Nanobody variants against a Rothia nuclear transport factor 2 family protein

The target was a nuclear transport factor 2 family protein from Rothia: MTPDQKLATRFEELIGYIGENNQHLIIEFLTGDFQLTLPNGAVKTAQEWIDDLDEDLFDLDEATLEDIATTAAEETGSATAQVQLVGTAYEQDVTGPHRFEATFTWTFSDWFIKSLKIIRV

The starting nanobody, numbered sequentially along its chain, was: EVQLVESGGGLVQPGRSLTLSCAASGFPRPVIKMGWYRQAPGKQRELVAAIIFNKITYADSVKGRFTISRDNAKNSIYLQMNSLRPEDTALYYCAAVDSTPDDDKLYWGQGTQVTVSS

Co-folded model of the target and the binder:
Amino acid sequence: MTPDQKLATRFEELIGYIGENNQHLIIEFLTGDFQLTLPNGAVKTAQEWIDDLDEDLFDLDEATLEDIATTAAEETGSATAQVQLVGTAYEQDVTGPHRFEATFTWTFSDWFIKSLKIIRV
Amino acid sequence: EVQLVESGGGLVQPGRSLTLSCAASGFPRPVIKMGWYRQAPGKQRELVAAIIFNKITYADSVKGRFTISRDNAKNSIYLQMNSLRPEDTALYYCAAVDSTPDDDKLYWGQGTQVTVSS
């Protein structure tokens, strides 16, 4: 699998784990400096997001991938996806279409996510 | 002081085995992302094997012959190298990532030489 093909696969896997609220698998994708940006503009660190998942503050029933685009350079990557969400995040109903925008870094011959921005469309 | 210390290299005949060890010390938190790289003369440094949480990855050229393992109590990783070939001759480096909220920093050991020759 080429780095370009692997980037798309890794992003798809992450979106799936997010839809399952699987913090144990999500944490394996993150860099230490990871940041999540929520639809309302709030920013969460890796540890804050994992703690929030443990407390059901970020609580999705479903995340359905509808489109994905990736760009891989030598040691960095970026991706966007259209994702239909069902669920609640921080007491807000986030059911509906979203755009996920992500950046990645290449270490140990694998992709790790540095940022994820979730935008309500 | 953060240190990665490799040992176990040497001169061996083709078809024989070696075990490399890497001990990590001075890291402020448990090191979860570690691996082995190698560099042969005139070539680029390449990944041999990595262990990231519970996920293990091998380079295609060593898969089925080399095994990476970790002993968390000793903060150490190992590389069991079986069925060694002359093309495995290289300087083998231990690598580790110290992940902080501010950055991810990659650390390298000094390397241990493995020479496979008649």
């Amino acid at each position: 699998m080429t780095p370009d093909q692997k980037l798309a696969t890794r992003f798809e896997e992450l979106i799936g784990y997010i839809g399952e609220n699987n913090q144990h698998l999500i944490i394996e994708f993150l860099t230490g400096d990871f940041q999540l940006t929520l639809p309302n503009g709030a920013v969460k660190t890796a540890q804050e997001w994992i703690d929030d998942l443990d407390e059901d503050l970020f609580d999705l029933d479903e995340a359905t991938l509808e489109d994905i685009a990736t760009t891989a350079a030598e040691e960095t990557g970026s991706a966007t996806a259209q994702v239909q969400l069902v669920g609640t995040a921080y007491e807000q109903d986030v059911t509906g279409p979203h755009r996920f925008e992500a950046t990645f870094t290449w270490t140990f011959s694998d992709w790790f996510i540095k940022s994820l921005k979730i935008i309500r469309v | 002081e953060v240190q990665l210390v490799e040992s176990g290299g040497g001169l061996v005949q083709p078809g024989r085995s070696l075990t490399l060890s890497c001990a990590a010390s001075g890291f402020p938190r448990p090191v979860i992302k570690m691996g082995w790289y190698r560099q042969a003369p005139g070539k680029q440094r390449e990944l041999v094997a990595a262990i990231i949480f519970n996920k293990i990855t091998y380079a295609d050229s060593v898969k089925g012959r080399f095994t990476i393992s970790r002993d968390n109590a000793k903060n150490s990783i190992y590389l069991q190298m079986n069925s060694l070939r002359p093309e495995d001759t290289a300087l083998y480096y231990c690598a580790a990532v110290d992940s902080t909220p501010d950055d991810d920093k990659l650390y390298w050991g000094q390397g241990t030489q493995v020479t496979v020759s008649s």

All structures and binding effects described here were computed, not measured.

1. The first variant combined G35Y in CDR1 with P101D in CDR3. In the starting design, the initial baseline, G35 had grazed target F108, and P101 had grazed target G32 and D33. With both replacements in place, the binder was predicted to underperform the baseline. No reliable pose emerged. Tyrosine may have crowded target F108, or the new carboxylate may have repelled target D33.

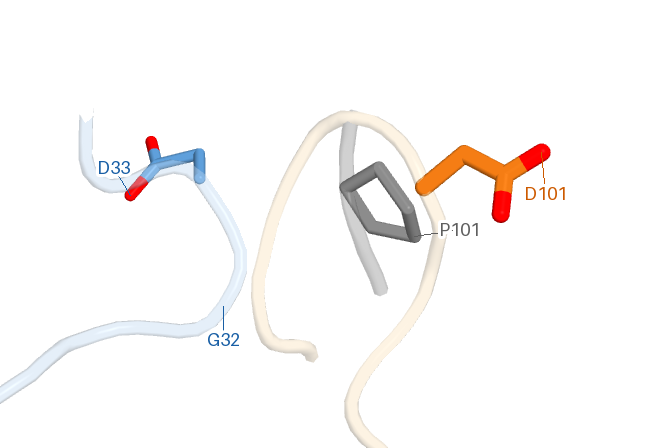
P101D, overlaid on the baseline pose, with the old side chain gray, the new one orange, and target G32 and D33 blue. Each close-up shows one of several predicted models, with close polar atoms joined by dashes; the text counts only contacts that most of the models share.

2. T100I, D102T and D104T altered CDR3. T100 had shared a backbone hydrogen bond with target D33, which D102 only brushed. D104 had rested against target T31 and hydrogen-bonded to the backbone of target G32. Owing to these replacements, the modelled complex weakened. Its geometry was uncertain, but threonine may have been unable to reproduce the contacts of D104.

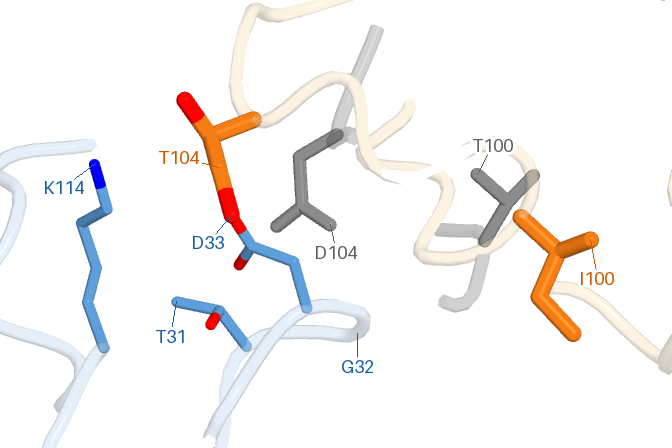
D104T and T100I, with target T31, G32, D33 and K114.

3. D102F alone replaced an aspartate at the fringe of the interface, near target D33. The prediction flagged it as probably looser than the baseline. The binder could not be placed with confidence, and the faint original contact did not explain the loss.

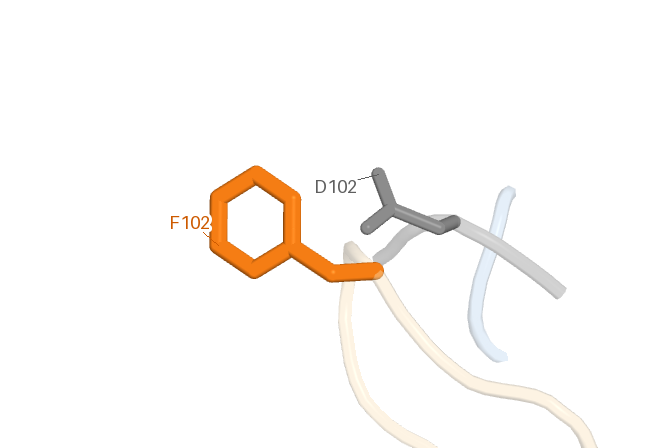
D102F, with no target residue near enough to draw.

4. G35V was joined by I52W and F53A in CDR2. G35 had bordered target F108, I52 had packed against target F108 and F112, and F53 had leaned on target E28. With these in place, the binder was predicted to fall behind the baseline. No dependable structure resulted. Added bulk around target F108 and removal of the ring at binder position 53 were both plausible causes.

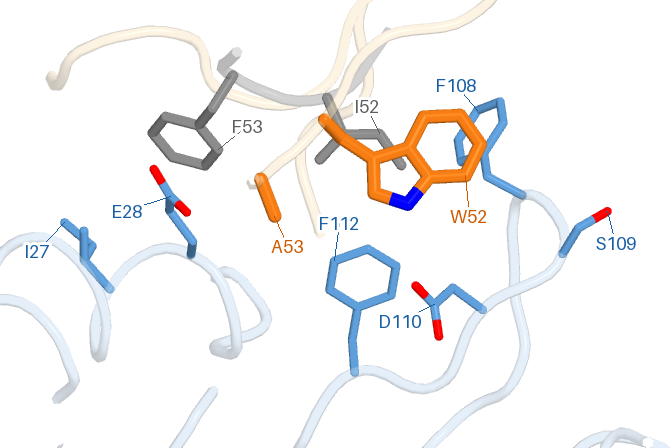
I52W and F53A, with target I27, E28, F108, D110 and F112.

5. D103E lengthened a CDR3 side chain that had skimmed target D33, while D104L replaced the aspartate contacting target T31 and G32. Owing to the pair, the computed complex weakened. The new contacts could not be assigned, but a leucine side chain cannot hydrogen-bond, so a polar link may have been lost.

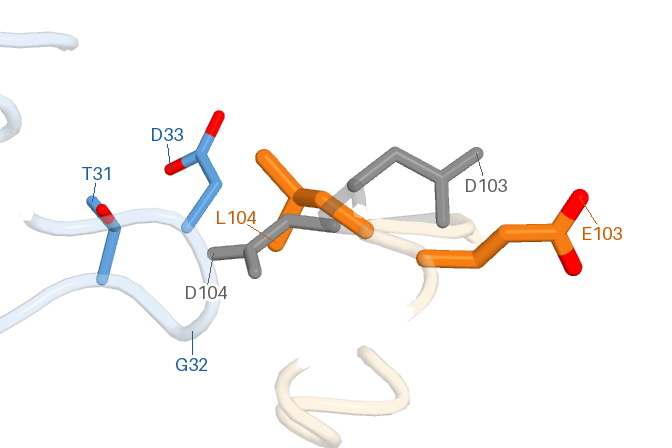
D104L and D103E, overlaid on the baseline pose, with target T31, G32 and D33.

6. I52V shortened the CDR2 side chain lying against target F108 and F112. K55A removed a lysine that had formed a salt bridge with target D110, close to the positive target R10. The variant was flagged as probably looser in the prediction, and its pose was unresolved. Reduced packing or the missing charge pair could have been responsible.

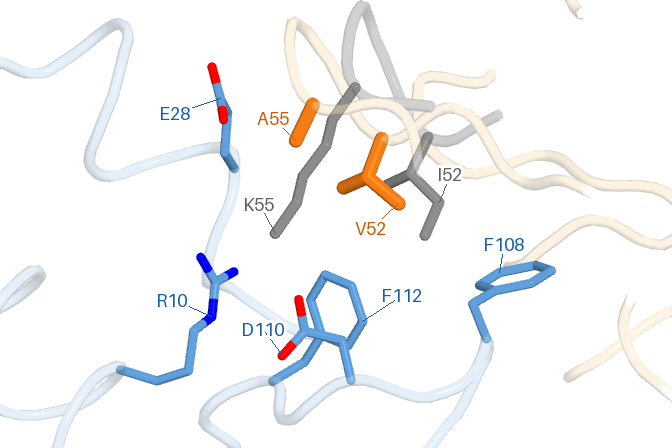
I52V and K55A, with target R10, E28, F108, D110 and F112.

7. M34F in CDR1 and D103F in CDR3 replaced residues that had made only glancing contact with target F108 and D33, respectively. With both rings in place, the binder was expected to underperform the baseline. No trustworthy pose was obtained, and the old contacts offered no clear reason.

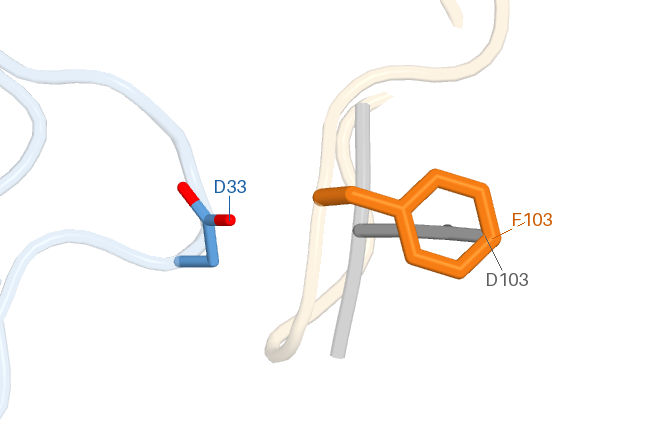
D103F, overlaid on the baseline pose, with target D33.

8. D104R reversed the charge of the CDR3 residue that had contacted target T31 and G32, close to the negative target D33. Owing to this single replacement, the predicted complex weakened, and its arrangement was unclear. Although arginine might have paired with target D33, the short aspartate's fit and hydrogen bond apparently mattered more than relief of repulsion.

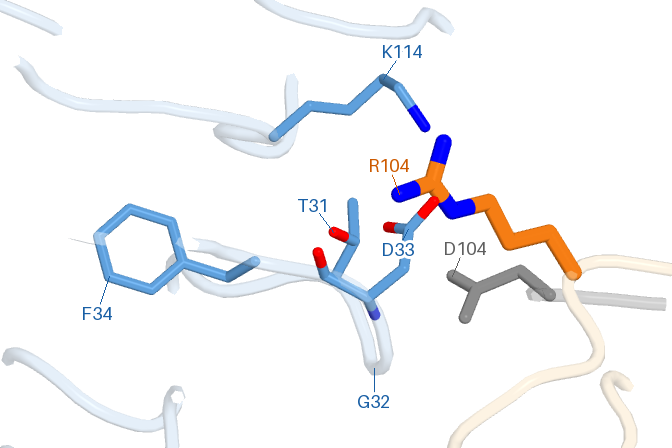
D104R, overlaid on the baseline pose, with target T31, G32, D33, F34 and K114.

9. In CDR3, A95G removed a methyl group that had met target F108, and D103N neutralized a residue just within reach of target D33. The calculation marked the pair as probably looser than the baseline. No firm pose was available, though glycine may have left a gap or made the base of the loop too flexible.

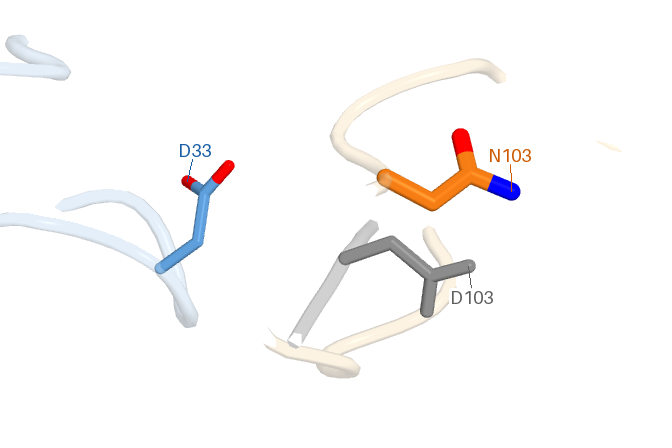
D103N, with target D33.

10. F53Y added a hydroxyl to the CDR2 ring beside target E28, and V97W enlarged a CDR3 residue that had pressed against target F108. With these in place, the binder was predicted to trail the baseline. Its placement was uncertain. Tryptophan, much the larger change, may have taken up space that target F108 needed.

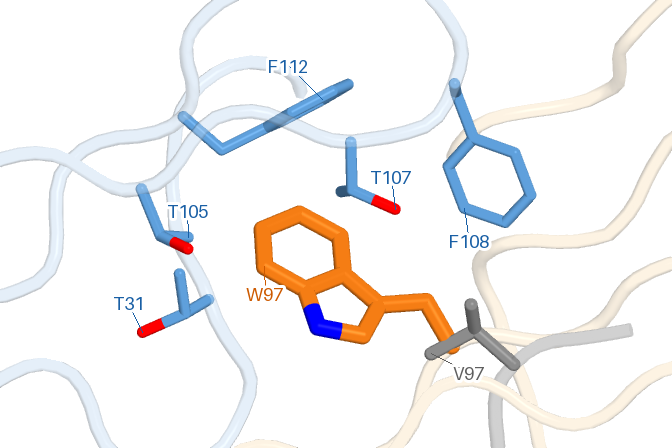
V97W, with target T31, T105, T107, F108 and F112.

11. K33N, K55S and T100S shortened one side chain in each CDR. K33 had touched target F108 and hydrogen-bonded to the backbone of target L30, K55 had paired with target D110, and T100 had bonded to target D33 backbone to backbone. Owing to the three replacements, the modelled complex weakened. It lacked a reliable pose. Lost lysine contacts may have gone uncompensated, but no single replacement could be blamed.

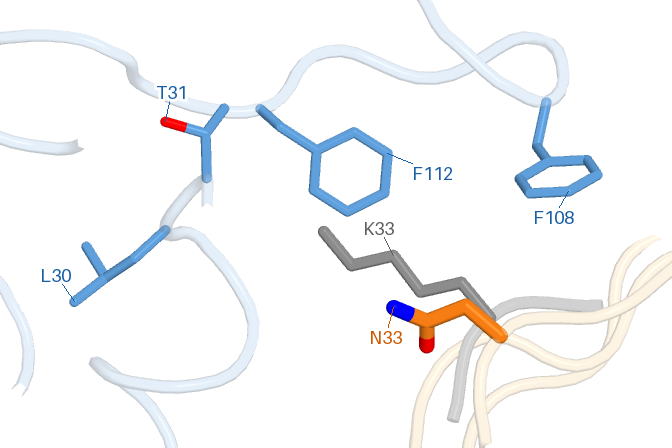
K33N, overlaid on the baseline pose, with target L30, T31, F108 and F112.

12. I32Q put a polar amide at a CDR1 position that had made no lasting contact with the target. The prediction flagged it as probably tighter, and it became the baseline. Glutamine made no lasting contact either, so the interface did not explain the gain. An indirect effect on loop shape was possible.

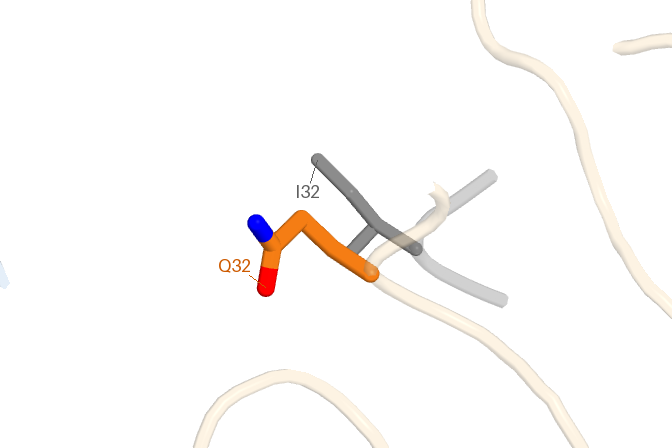
I32Q, with no target residue near enough to draw.

13. M34A and F53Y were added to the I32Q baseline, in which M34 had grazed target F108 and F53 had lain against target I27 and E28. With both in place, the binder was predicted to outperform the baseline, and both were carried forward. A34 and Y53 kept their predecessors' contacts. Elsewhere, binder L106 gained packing against target T107 and F108, while binder A95 lost its packing against the latter. This suggested a better fit around target F108, although neither replacement was tested alone.

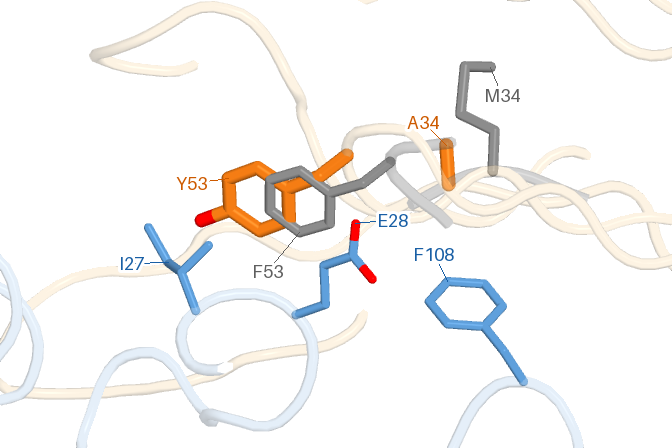
F53Y and M34A, with target I27, E28 and F108.

14. I52V, Y53F and N54R changed consecutive CDR2 residues. I52 had contacted target F108 and F112, Y53 had covered target I27 and E28, and N54 had brushed target E28. Owing to these replacements, the computed complex weakened, and the baseline stood. V52 retained only target F112, F53 retained only target E28, and R54 formed no salt bridge with that glutamate. Thinner hydrophobic packing was a likely cause.

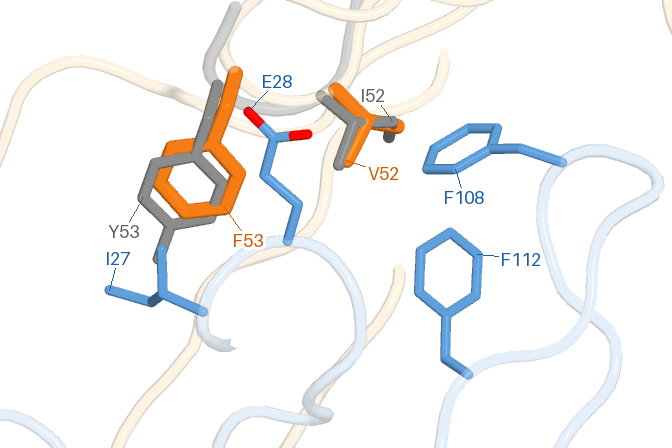
I52V and Y53F, with target I27, E28, F108 and F112.

15. I52V and Y53F were next combined with K33D. Binder K33 had hydrogen-bonded to the backbone of target L30, while I52 and Y53 had the baseline contacts just described. The prediction marked this variant as probably tighter, and it became the baseline. The pose shifted. Binder D33 met target T31, and binder D33 and Q32 both hydrogen-bonded to the backbone of target G32. V52 reached target F108 and F112, F53 settled among target I27, L30, T31, G32, A46 and Q47, and N54 met target I27. Binder D104 gave up target T31 and G32, and binder Y37 lost a hydrogen bond to the backbone of target F108. Since variant 14 shared I52V and Y53F, the difference lay in adding K33D, omitting N54R, or both. The short aspartate plausibly allowed a new seating that suited the other two replacements.

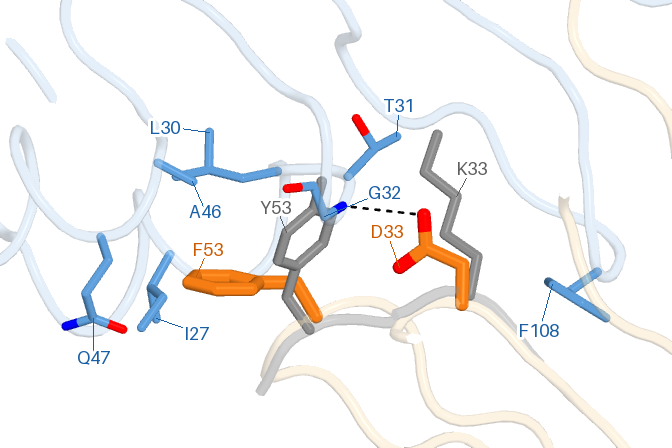
Y53F and K33D, with the preceding binder overlaid on the variant's pose, beside target I27, L30, T31, G32, A46, Q47 and F108.

16. R29I replaced a CDR1 arginine that had formed a salt bridge with target D33. With isoleucine in place, the binder was predicted to roughly match the baseline, which was retained. I29 made no persistent contact, and binder Q32 lost its hydrogen bond to target G32. These polar links may have contributed little net energy, as is common when water competes for the same groups.

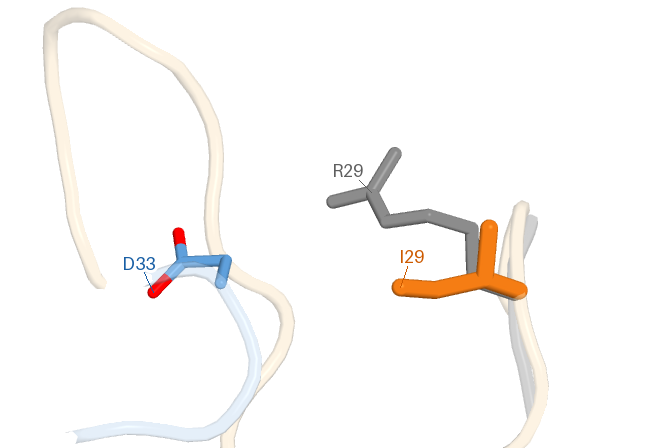
R29I, with target D33.

The best design overall was variant 15: EVQLVESGGGLVQPGRSLTLSCAASGFPRPVQDAGWYRQAPGKQRELVAAIVFNKITYADSVKGRFTISRDNAKNSIYLQMNSLRPEDTALYYCAAVDSTPDDDKLYWGQGTQVTVSS

It carried I32Q, K33D, M34A and I52V, with position 53 restored to phenylalanine. It was predicted to bind far better than the start, and its interface was modelled with moderate confidence.

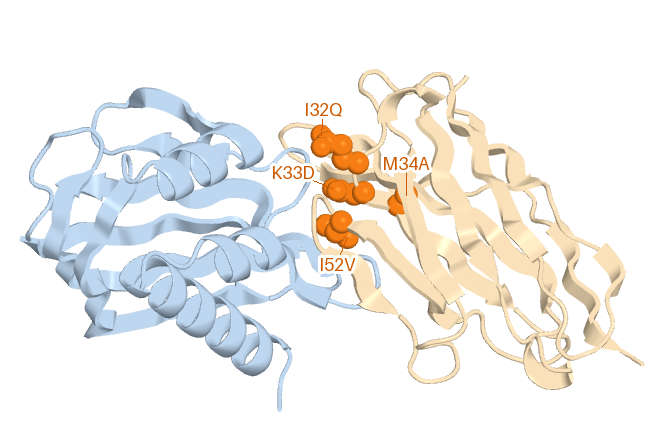
The final complex, with the target pale blue, the binder pale orange, and side chains that differ from the start as orange spheres.

The predictions favored a hydrophobic enclosure for target F108, built from binder framework residues Y37 and L47 together with A50, V52, V97 and L106. Compact side chains suited binder positions 34, 35, 52 and 97. Variants that enlarged them fared worse, though always with other replacements present. Position 53 appeared to call for an aromatic ring, which in the final pose spanned the target patch around I27, L30 and A46. Valine at 52 belonged to an improved variant only in that shifted pose.

Around this core, the predictions favored polar side chains. Binder Q32 and D33 engaged the backbone of target G32, and binder S99 hydrogen-bonded to target D33. Binder D104 found new partners, hydrogen-bonding to target T105 and forming a salt bridge with target K114. Every variant that altered binder positions 100 to 104 in the starting design lost ground, including the single replacements D102F and D104R. Charge pairing alone was a poor guide, since arginine at 54 or 104 brought no predicted gain and the salt bridge from R29 appeared dispensable. The predictions thus favored keeping the acidic CDR3, offering hydrogen bonds to the target backbone, and avoiding extra bulk around target F108.